# Changing a nanobody against regenerating islet-derived 3 gamma, round by round

The target is regenerating islet-derived 3 gamma, an antimicrobial lectin of the gut lining. The binder is a nanobody, numbered sequentially along the chain shown. All structures and binding outcomes here come from a computer model's view of the interface; nothing was measured.

Target sequence: MLPSLGLPRLSWMLLSCLMLLSQVQGEDSQRSERISCPRGSIAYGSSCYVLYKVARSWMSANIACQRRHSGHLASVLSGTEGSFLASLVRNNLNTQSDVWIGLHDPTEGSEPDAGGWEWSSTAMFNYFAWERIPSTVSGLDHCGILSRTSGYLKWKNYNCNVNLPYICQFKG

Starting binder sequence: EVQLVESGGGLVQAGGSLRLSCVASGISVSTASLAWYRQPPGNERDWVATIFGGSPDYADSVKGRFTVSRDNAKNTLYLQMNSLEPEDTATYYCWDVDRDIWGQGTLVTVSS

Here is the predicted structure of the unmutated complex.
């Protein structure tokens, strides 16, 4: 049998949490509406993200991401997600380097105006943040990076065989 | 309408200093992601520096000599260039990263 004093304390604690909302984000760090992400990864929206500093080629990086549940190199589907990923890189990458994301062109430049580019996740390709739209005759540069020179907000095509840090996106 | 206007270029002797200005309209310099690029004569544009949300980031060739700063009251981005070398001779451009808008550039000539 719980004492009746428990109900007044519970009500008072709820009011205290409301008053401190601006100081403590959310109630008791409760994140029940977000997915639970493994240690070392960061939740954003409905996905978990990890920046891997050990450099890999684009293909090797994408395969490494696939070891996670529904894992792939990160997709950038909105400006808000782009800003999150840029901040993730800037806060965690000590080395001044470009970063692999899931951009690639399986048509190898045969489509004009970057028309063959897609996400390795197969997400809809309808948000664009090119620093410079890839040329249709770009040789071996059929994979895409978050550009250091743009503060990681814009994309460039890059040689798929170069080893770079990379961002995995997956379900927790 | 976003516009970026660079100024402050000119002729300077090697070892000298120069400050470039990029006056913005239609955006707030305090929150924008902005970059400096330069184009040496007969060459492609080279990245110089970017300021995004926090600390600026610099190309290795200018780190320690060039400093980016903002004046929010004047809505202006600055590039302070010290210890100038003849290799710094270029047209310098300001770039709004998010909106993909460039200024018209300002010429810097460093004489030996």
């Amino acid at each position: 049998m719980l004492p009746s004093l428990g109900l007044p304390r519970l009500s008072w604690m709820l009011l205290s949490c409301l008053m401190l909302l601006s100081q403590v984000q959310g109630e008791d760090s409760q994140r029940s509406e977000r997915i639970s992400c493994p240690r070392g990864s960061i939740a954003y929206g409905s996905s978990c993200y990890v920046l891997y500093k050990v450099a890999r080629s684009w293909m090797s990086a994408n395969i490494a991401c696939q070891r996670r549940h529904s894992g792939h190199l990160a997709s950038v589907l909105s400006g808000t997600e782009g800003s999150f990923l840029a901040s993730l890189v800037r806060n965690n990458l000590n080395t001044q380097s470009d970063v692999w994301i899931g951009l690639h062109d399986p048509t190898e430049g045969s489509e004009p105006d970057a028309g063959g580019w897609e996400w390795s996740s197969t997400a809809m390709f309808n948000y664009f943040a090119w620093e410079r739209i890839p040329s249709t005759v770009s040789g071996l540069d059929h994979c895409g990076i978050l550009s250091r020179t743009s503060g990681y907000l814009k994309w460039k095509n890059y040689n798929c065989n170069v080893n770079l840090p990379y961002i995995c996106q997956f379900k927790g | 309408e976003v516009q970026l206007v660079e100024s402050g270029g000119g002729l300077v002797q090697a070892g000298g200093s120069l400050r470039l200005s990029c006056v913005a309209s239609g955006i707030s310099v305090s929150t924008a992601s902005l970059a400096w690029y330069r184009q040496p004569p007969g060459n492609e544009r080279d990245w110089v520096a970017t300021i995004f949300g926090g600390s600026p980031d610099y190309a290795d060739s200018v780190k320690g000599r060039f400093t980016v700063s903002r004046d929010n009251a004047k809505n202006t981005l600055y590039l302070q260039m010290n210890s100038l070398e003849p290799e710094d001779t270029a047209t310098y451009y300001c770039w709004d990263v998010d909106r993909d808008i460039w200024g018209q550039g300002t010429l810097v000539t460093v004489s030996s």

In the modelled complex, the binder sits against target loops around R148 to K154, with the helix residue R90 at one edge. From the binder's framework, Y37 hydrogen-bonds to target E131, and W47 rests on target R148 and T149 while its side chain hydrogen-bonds to T149's backbone. In CDR2, T50 also reaches T149's backbone, F52 covers A86, R90 and L153, and D57 forms a salt bridge with R148. The backbones of F52 and Y58 hydrogen-bond to R90 and R148. In CDR3, W95 lies against E131 and S150, and V97 against S150, L153 and K154, with a backbone hydrogen bond to K154.

Each round changes the working design, meaning the best one so far. A change is kept only if it is predicted to improve binding.

## Round 1: F52W

How does F52W change binding to the target?

It is predicted to weaken it, so the starting design remains the working design. F52, in CDR2, covers target A86, R90 and L153, and its backbone hydrogen-bonds to R90. With tryptophan there, the model cannot place the complex with confidence. Both residues are aromatic, and the contacts don't explain why the larger one does worse here.

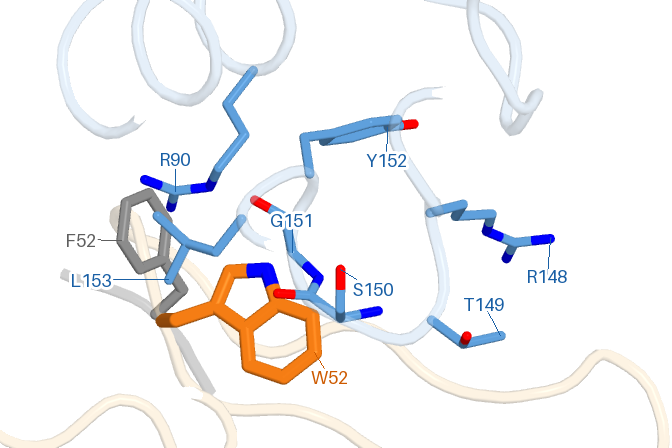
Close-up of F52W laid onto the earlier design's pose, old side chain gray, new one orange, and target residues including R90, G151 and L153 blue. Only one of the repeated predictions is pictured each time, with dashes for its possible hydrogen bonds; only those that persist from model to model count as bonds in the text.

## Round 2: F52I/V97D

Is the effect of F52I/V97D on affinity positive, negative or null?

Negative, by prediction, and the working design stays put. F52 covers A86, R90 and L153 on the target; V97, in CDR3, lies against S150, L153 and K154. Neither new residue gets a reliable placement. V97D swaps a nonpolar side chain for a charged one beside L153, which may cost favorable contact, but the pair can't show which change does the harm.

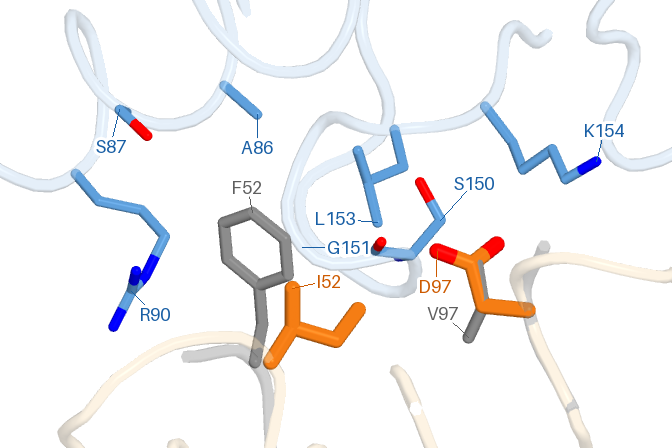
Close-up of F52I/V97D laid onto the earlier design's pose, with target residues including R90, L153 and K154.

## Round 3: G53D/D98E

How does the G53D/D98E variant bind compared with the working design?

It is predicted to bind more tightly, and it becomes the new working design. G53, in CDR2, had no steady contact with the target; D53 forms a salt bridge with target R90. In CDR3, D98 only grazed L153 and K154, whereas E98 rests against L153. The backbone hydrogen bond from F52 to R90 disappears. The attraction between opposite charges at D53 and R90 probably helps, though the two changes were not tested apart.

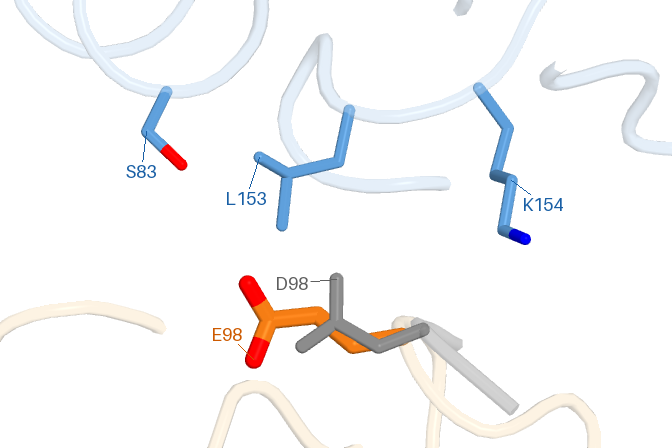
Close-up of D98E, with target residues S83, L153 and K154.

## Round 4: S33L/D57T

If the S33L/D57T variant were built, would it beat the working design?

Probably not; it is expected to fall far short, and the working design is unchanged. S33, in CDR1, has only a loose contact with target L153. D57, in CDR2, does more: it hydrogen-bonds to Q96 and forms a salt bridge with R148. The model finds no trustworthy placement for the variant. Threonine has no charge to offer R148, a possible reason for the drop, but with two changes made together the blame stays open.

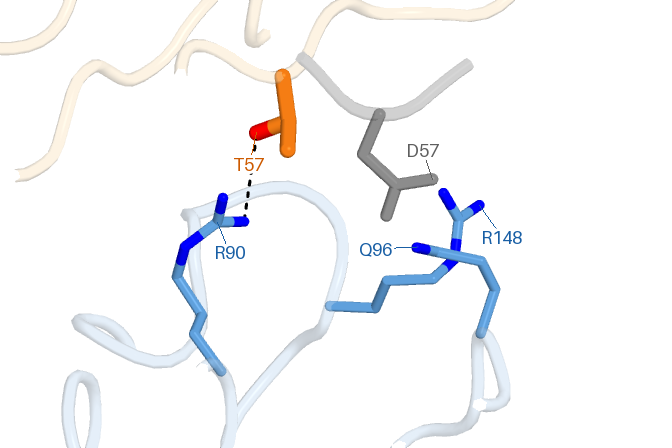
Close-up of D57T, with target residues R90, Q96 and R148.

## Round 5: D57T

Can D57T, on its own, be regarded as beneficial for engaging the target?

No, it is predicted to be strongly detrimental, so the working design keeps D57. The aspartate's hydrogen bond to Q96 and salt bridge with R148 are again at stake, and again the variant cannot be placed reliably. D57T is therefore enough by itself to bring a large predicted loss. The missing negative charge opposite R148 may contribute, at least in this version of the binder.

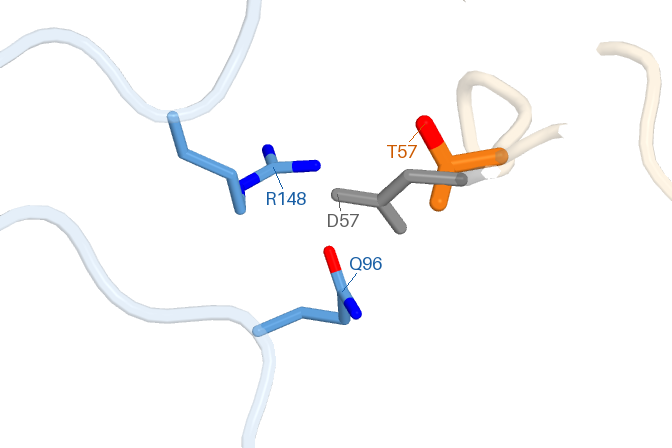
Close-up of D57T as a single change, with target residues Q96 and R148.

## Round 6: D57L

How does D57L change binding to the target?

It is predicted to erode binding badly, and D57 stays in the working design. Leucine is nonpolar and bulkier than threonine, but like threonine it cannot pair with the charge on R148 as D57 does. The modelled pose is once more too uncertain to show what L57 touches, so loss of the charge pair remains an inference.

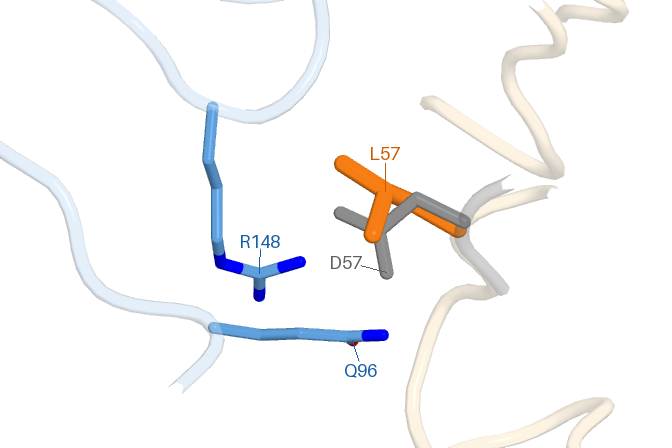
Close-up of D57L, with target residues Q96 and R148.

## Round 7: F52D/D53Q

Is the effect of F52D/D53Q on affinity positive, negative or null?

Negative, and by a wide predicted margin; the working design carries on as it was. In that design F52 lies against target R90 and G151, while D53 forms a salt bridge with R90. The variant yields no dependable pose. F52D gives up a large nonpolar surface, which may be part of the cost, while D53Q removes a charge. Their separate effects are unknown.

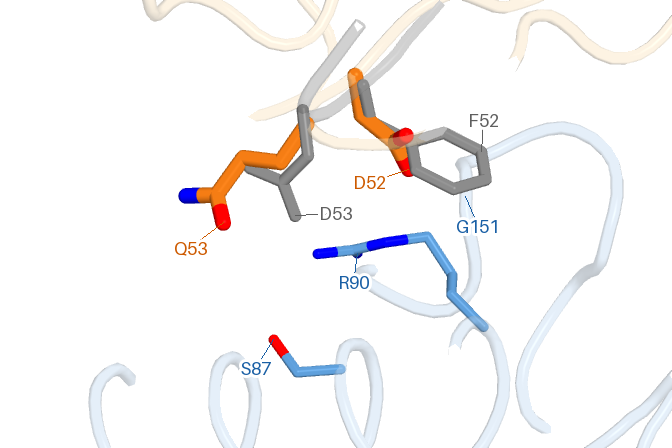
Close-up of F52D/D53Q laid onto the earlier design's pose, with target residues S87, R90 and G151.

## Round 8: D53W/E98I

How does the D53W/E98I variant bind compared with the working design?

It is predicted to bind far more weakly, so neither change is kept. D53 pairs with target R90, and E98 rests against target L153. Where W53 and I98 would settle is unclear from the model. D53W replaces a charged partner of R90 with a bulky neutral side chain, a plausible source of trouble, but E98I could share the blame.

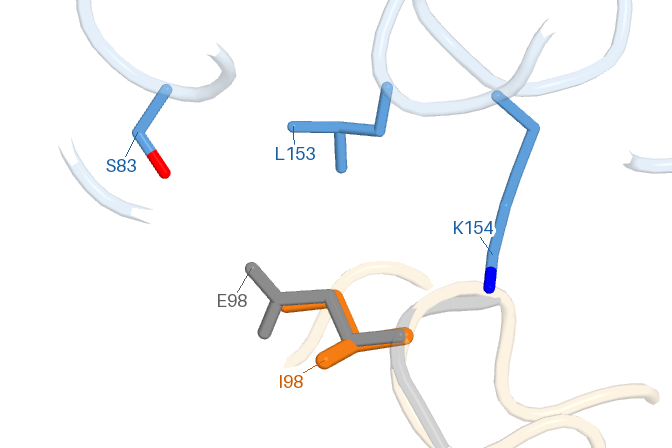
Close-up of E98I laid onto the earlier design's pose, with target residues S83, L153 and K154.

## Round 9: Y58W

If the Y58W variant were built, would it beat the working design?

Probably not; the two are predicted to be about even, and the working design keeps Y58. At this CDR2 position the binder's backbone hydrogen-bonds to target R148, and it still does so with tryptophan. That likely explains the tolerance, since the contact doesn't depend on the side chain. Elsewhere, Y37 gains a hydrogen bond to T149 and V97 loses its contact with K154.

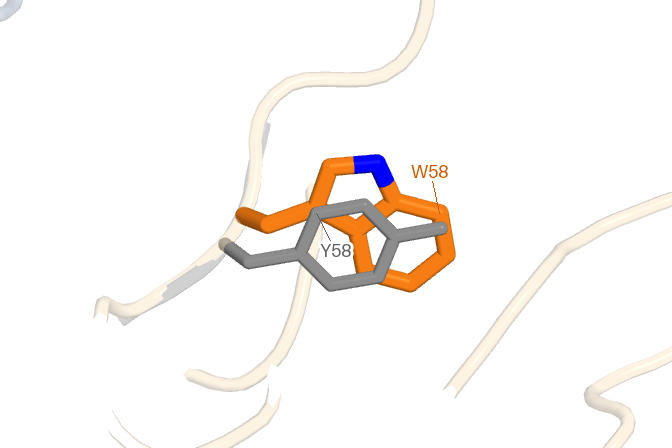
Close-up of Y58W, with no target residue close enough to be drawn.

## Round 10: F52L

Can F52L be regarded as beneficial for engaging the target?

No, it is predicted to be inconsequential, so F52 remains in the working design. Leucine rests against target R90 and G151, just as phenylalanine does. Both side chains are nonpolar, which probably lets one stand in for the other even though the aromatic ring is gone.

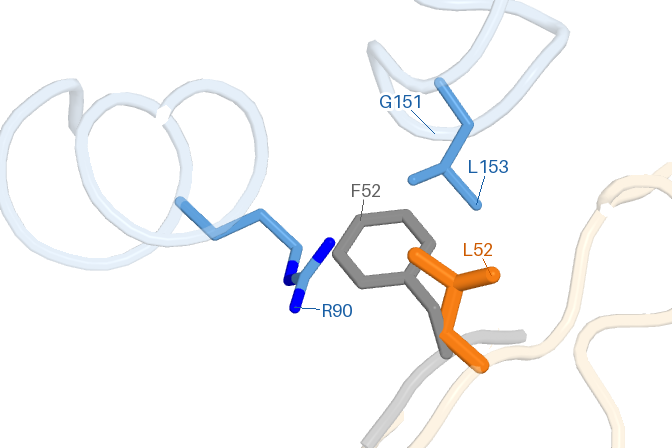
Close-up of F52L, with target residues R90, G151 and L153.

## Round 11: S33W/E98W

How does S33W/E98W change binding to the target?

It is predicted to erode binding severely, and the working design is left alone. S33 makes only a loose contact with target L153, and E98 lies against the same residue. The model offers no confident placement for the two tryptophans. Adding two bulky side chains near one target residue may cause crowding, but the pair doesn't reveal whether one or both are at fault.

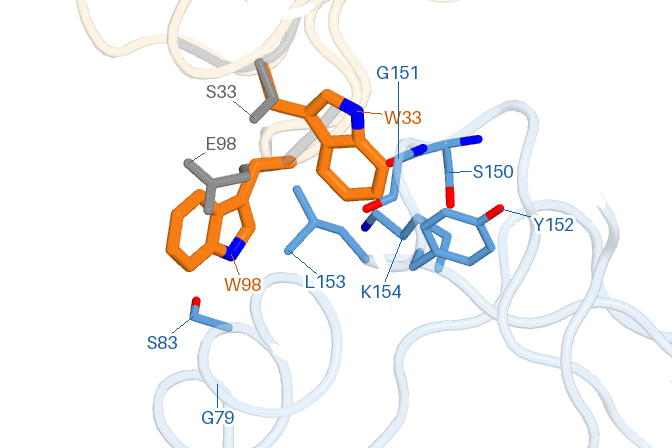
Close-up of S33W/E98W laid onto the earlier design's pose, with target residues including G151, L153 and K154.

## Round 12: S33L/P56T

Is the effect of S33L/P56T on affinity positive, negative or null?

Positive, by prediction, and this variant becomes the working design. L33 now lies against target G151 and L153, where S33 had only a loose contact with L153. Position 56, in CDR2, has no steady target contact before or after. The salt bridge from D53 to R90 is lost, yet the variant still comes out ahead. Added nonpolar contact between L33 and L153 is the likelier reason, though P56T was not tested alone.

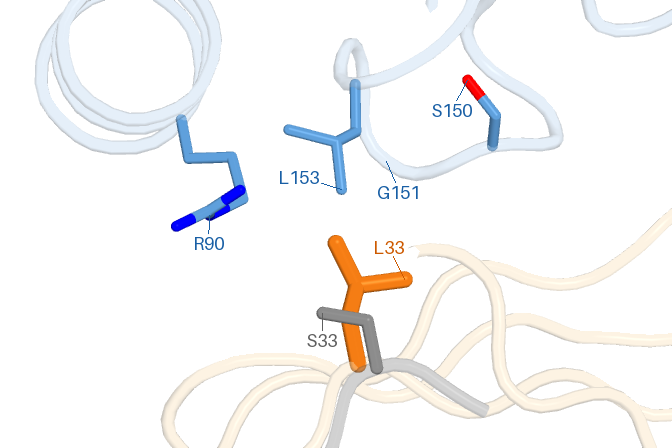
Close-up of S33L, with target residues R90, S150, G151 and L153.

## Round 13: L33T/E98N

How does the L33T/E98N variant bind compared with the working design?

It is predicted to bind more weakly, so L33 and E98 stay. T33 keeps contact with target L153 but loses G151. N98 has only a slight hold on L153 and K154, where E98 rested firmly on L153. K63 also moves away from the like-charged R148, which evidently doesn't rescue the variant. Less contact around L153 may explain the loss, with the share of each change unknown.

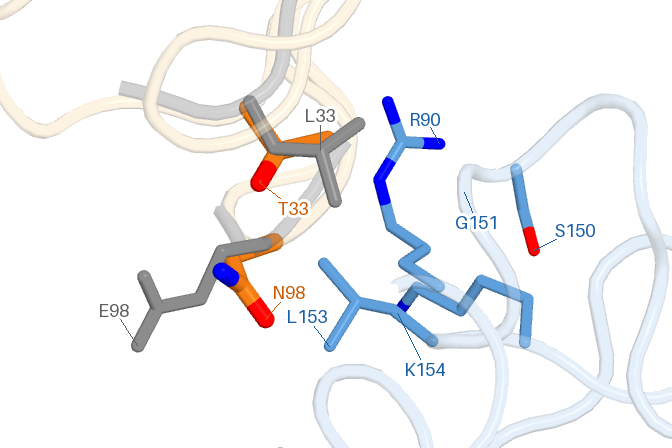
Close-up of L33T/E98N, with target residues R90, S150, G151, L153 and K154.

## Round 14: D57I

If the D57I variant were built, would it beat the working design?

Probably not; a tie is predicted, and the working design keeps D57. The aspartate's contact with target Q96 and its salt bridge with R148 give way to slight contact with T95 and R148, and Y58's backbone hydrogen bond to R148 goes too. In return, binder E44 pairs with target R132, D53 pairs with R90 again, and F52 reaches T95. These new charge pairs may offset the loss. D57T and D57L fared far worse, but in an earlier version of the binder.

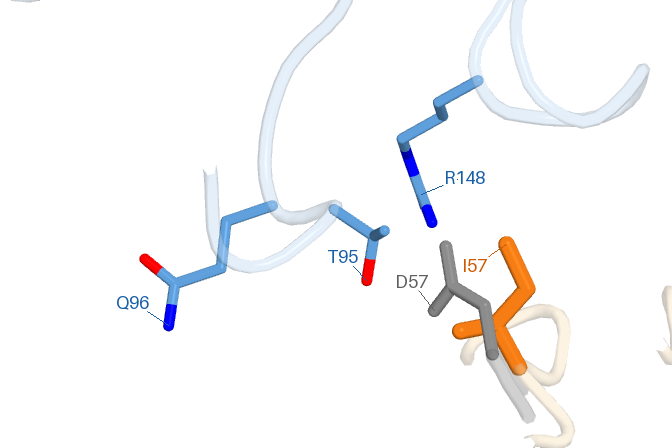
Close-up of D57I, with target residues T95, Q96 and R148.

## Round 15: F52W

Can F52W, now made in the current working design, be regarded as beneficial for engaging the target?

Yes, it is predicted to be beneficial, and it is carried forward. W52 lies against target R90 and G151, the same residues F52 touched. Its larger aromatic surface may strengthen that contact. The same change was predicted to hurt the starting design, so its value seems to depend on the surrounding residues, which now differ at 33, 53, 56 and 98. The contacts don't show which of these matters.

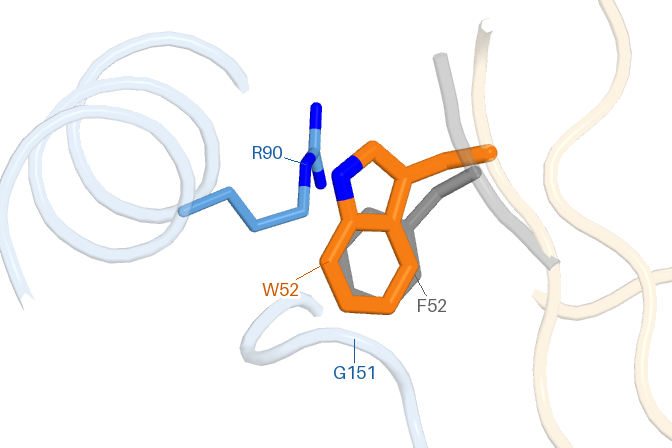
Close-up of F52W, with target residues R90 and G151.

## The best design and what the target wants

The last working design is the overall best. It carries S33L, F52W, G53D, P56T and D98E, and is predicted to bind far better than the start, with moderate confidence in its modelled interface.

Final binder sequence: EVQLVESGGGLVQAGGSLRLSCVASGISVSTALLAWYRQPPGNERDWVATIWDGSTDYADSVKGRFTVSRDNAKNTLYLQMNSLEPEDTATYYCWDVERDIWGQGTLVTVSS

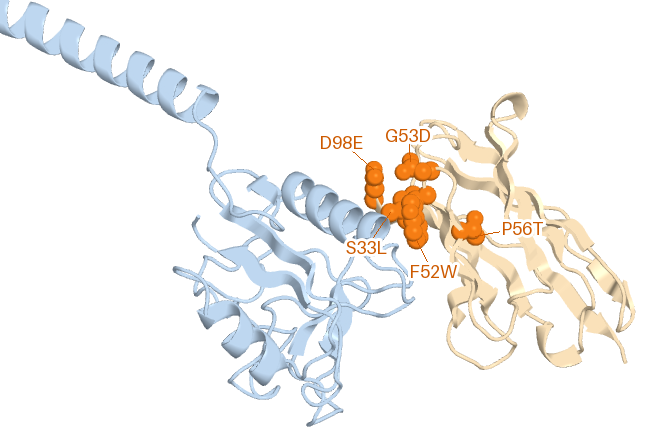
The whole final complex, target pale blue and binder pale orange, with the side chains that differ from the start as orange spheres.

For this target, the predictions favor a binder with nonpolar side chains near G151 and L153 and negative charge facing R148 and R90.

Position 33 suits leucine, which covers G151 and L153; threonine and tryptophan appeared only in losing pairs. Position 52 wants a nonpolar side chain: leucine matches phenylalanine, and tryptophan helps only in the later design. Aspartate at 52 failed alongside another change.

Position 57 is best kept as aspartate, facing R148 and Q96. Threonine and leucine cost a great deal, although isoleucine broke even later. Aspartate at 53 can pair with R90, but the final model lacks that salt bridge, so its worth is less certain. Glutamate at 98 rests on L153; asparagine, isoleucine and tryptophan there all came in losing pairs.

At 58 the backbone makes the contact, so tyrosine can become tryptophan at little predicted cost. V97 is best left nonpolar, though aspartate was tried there only in a pair. Y37, W47, T50 and W95 hold modelled contacts throughout and were never changed, so keeping them is the cautious choice.

What to avoid is removing the charge at 57 without new contacts to compensate, putting a charge at 52, or adding bulk at 33 and 98 together.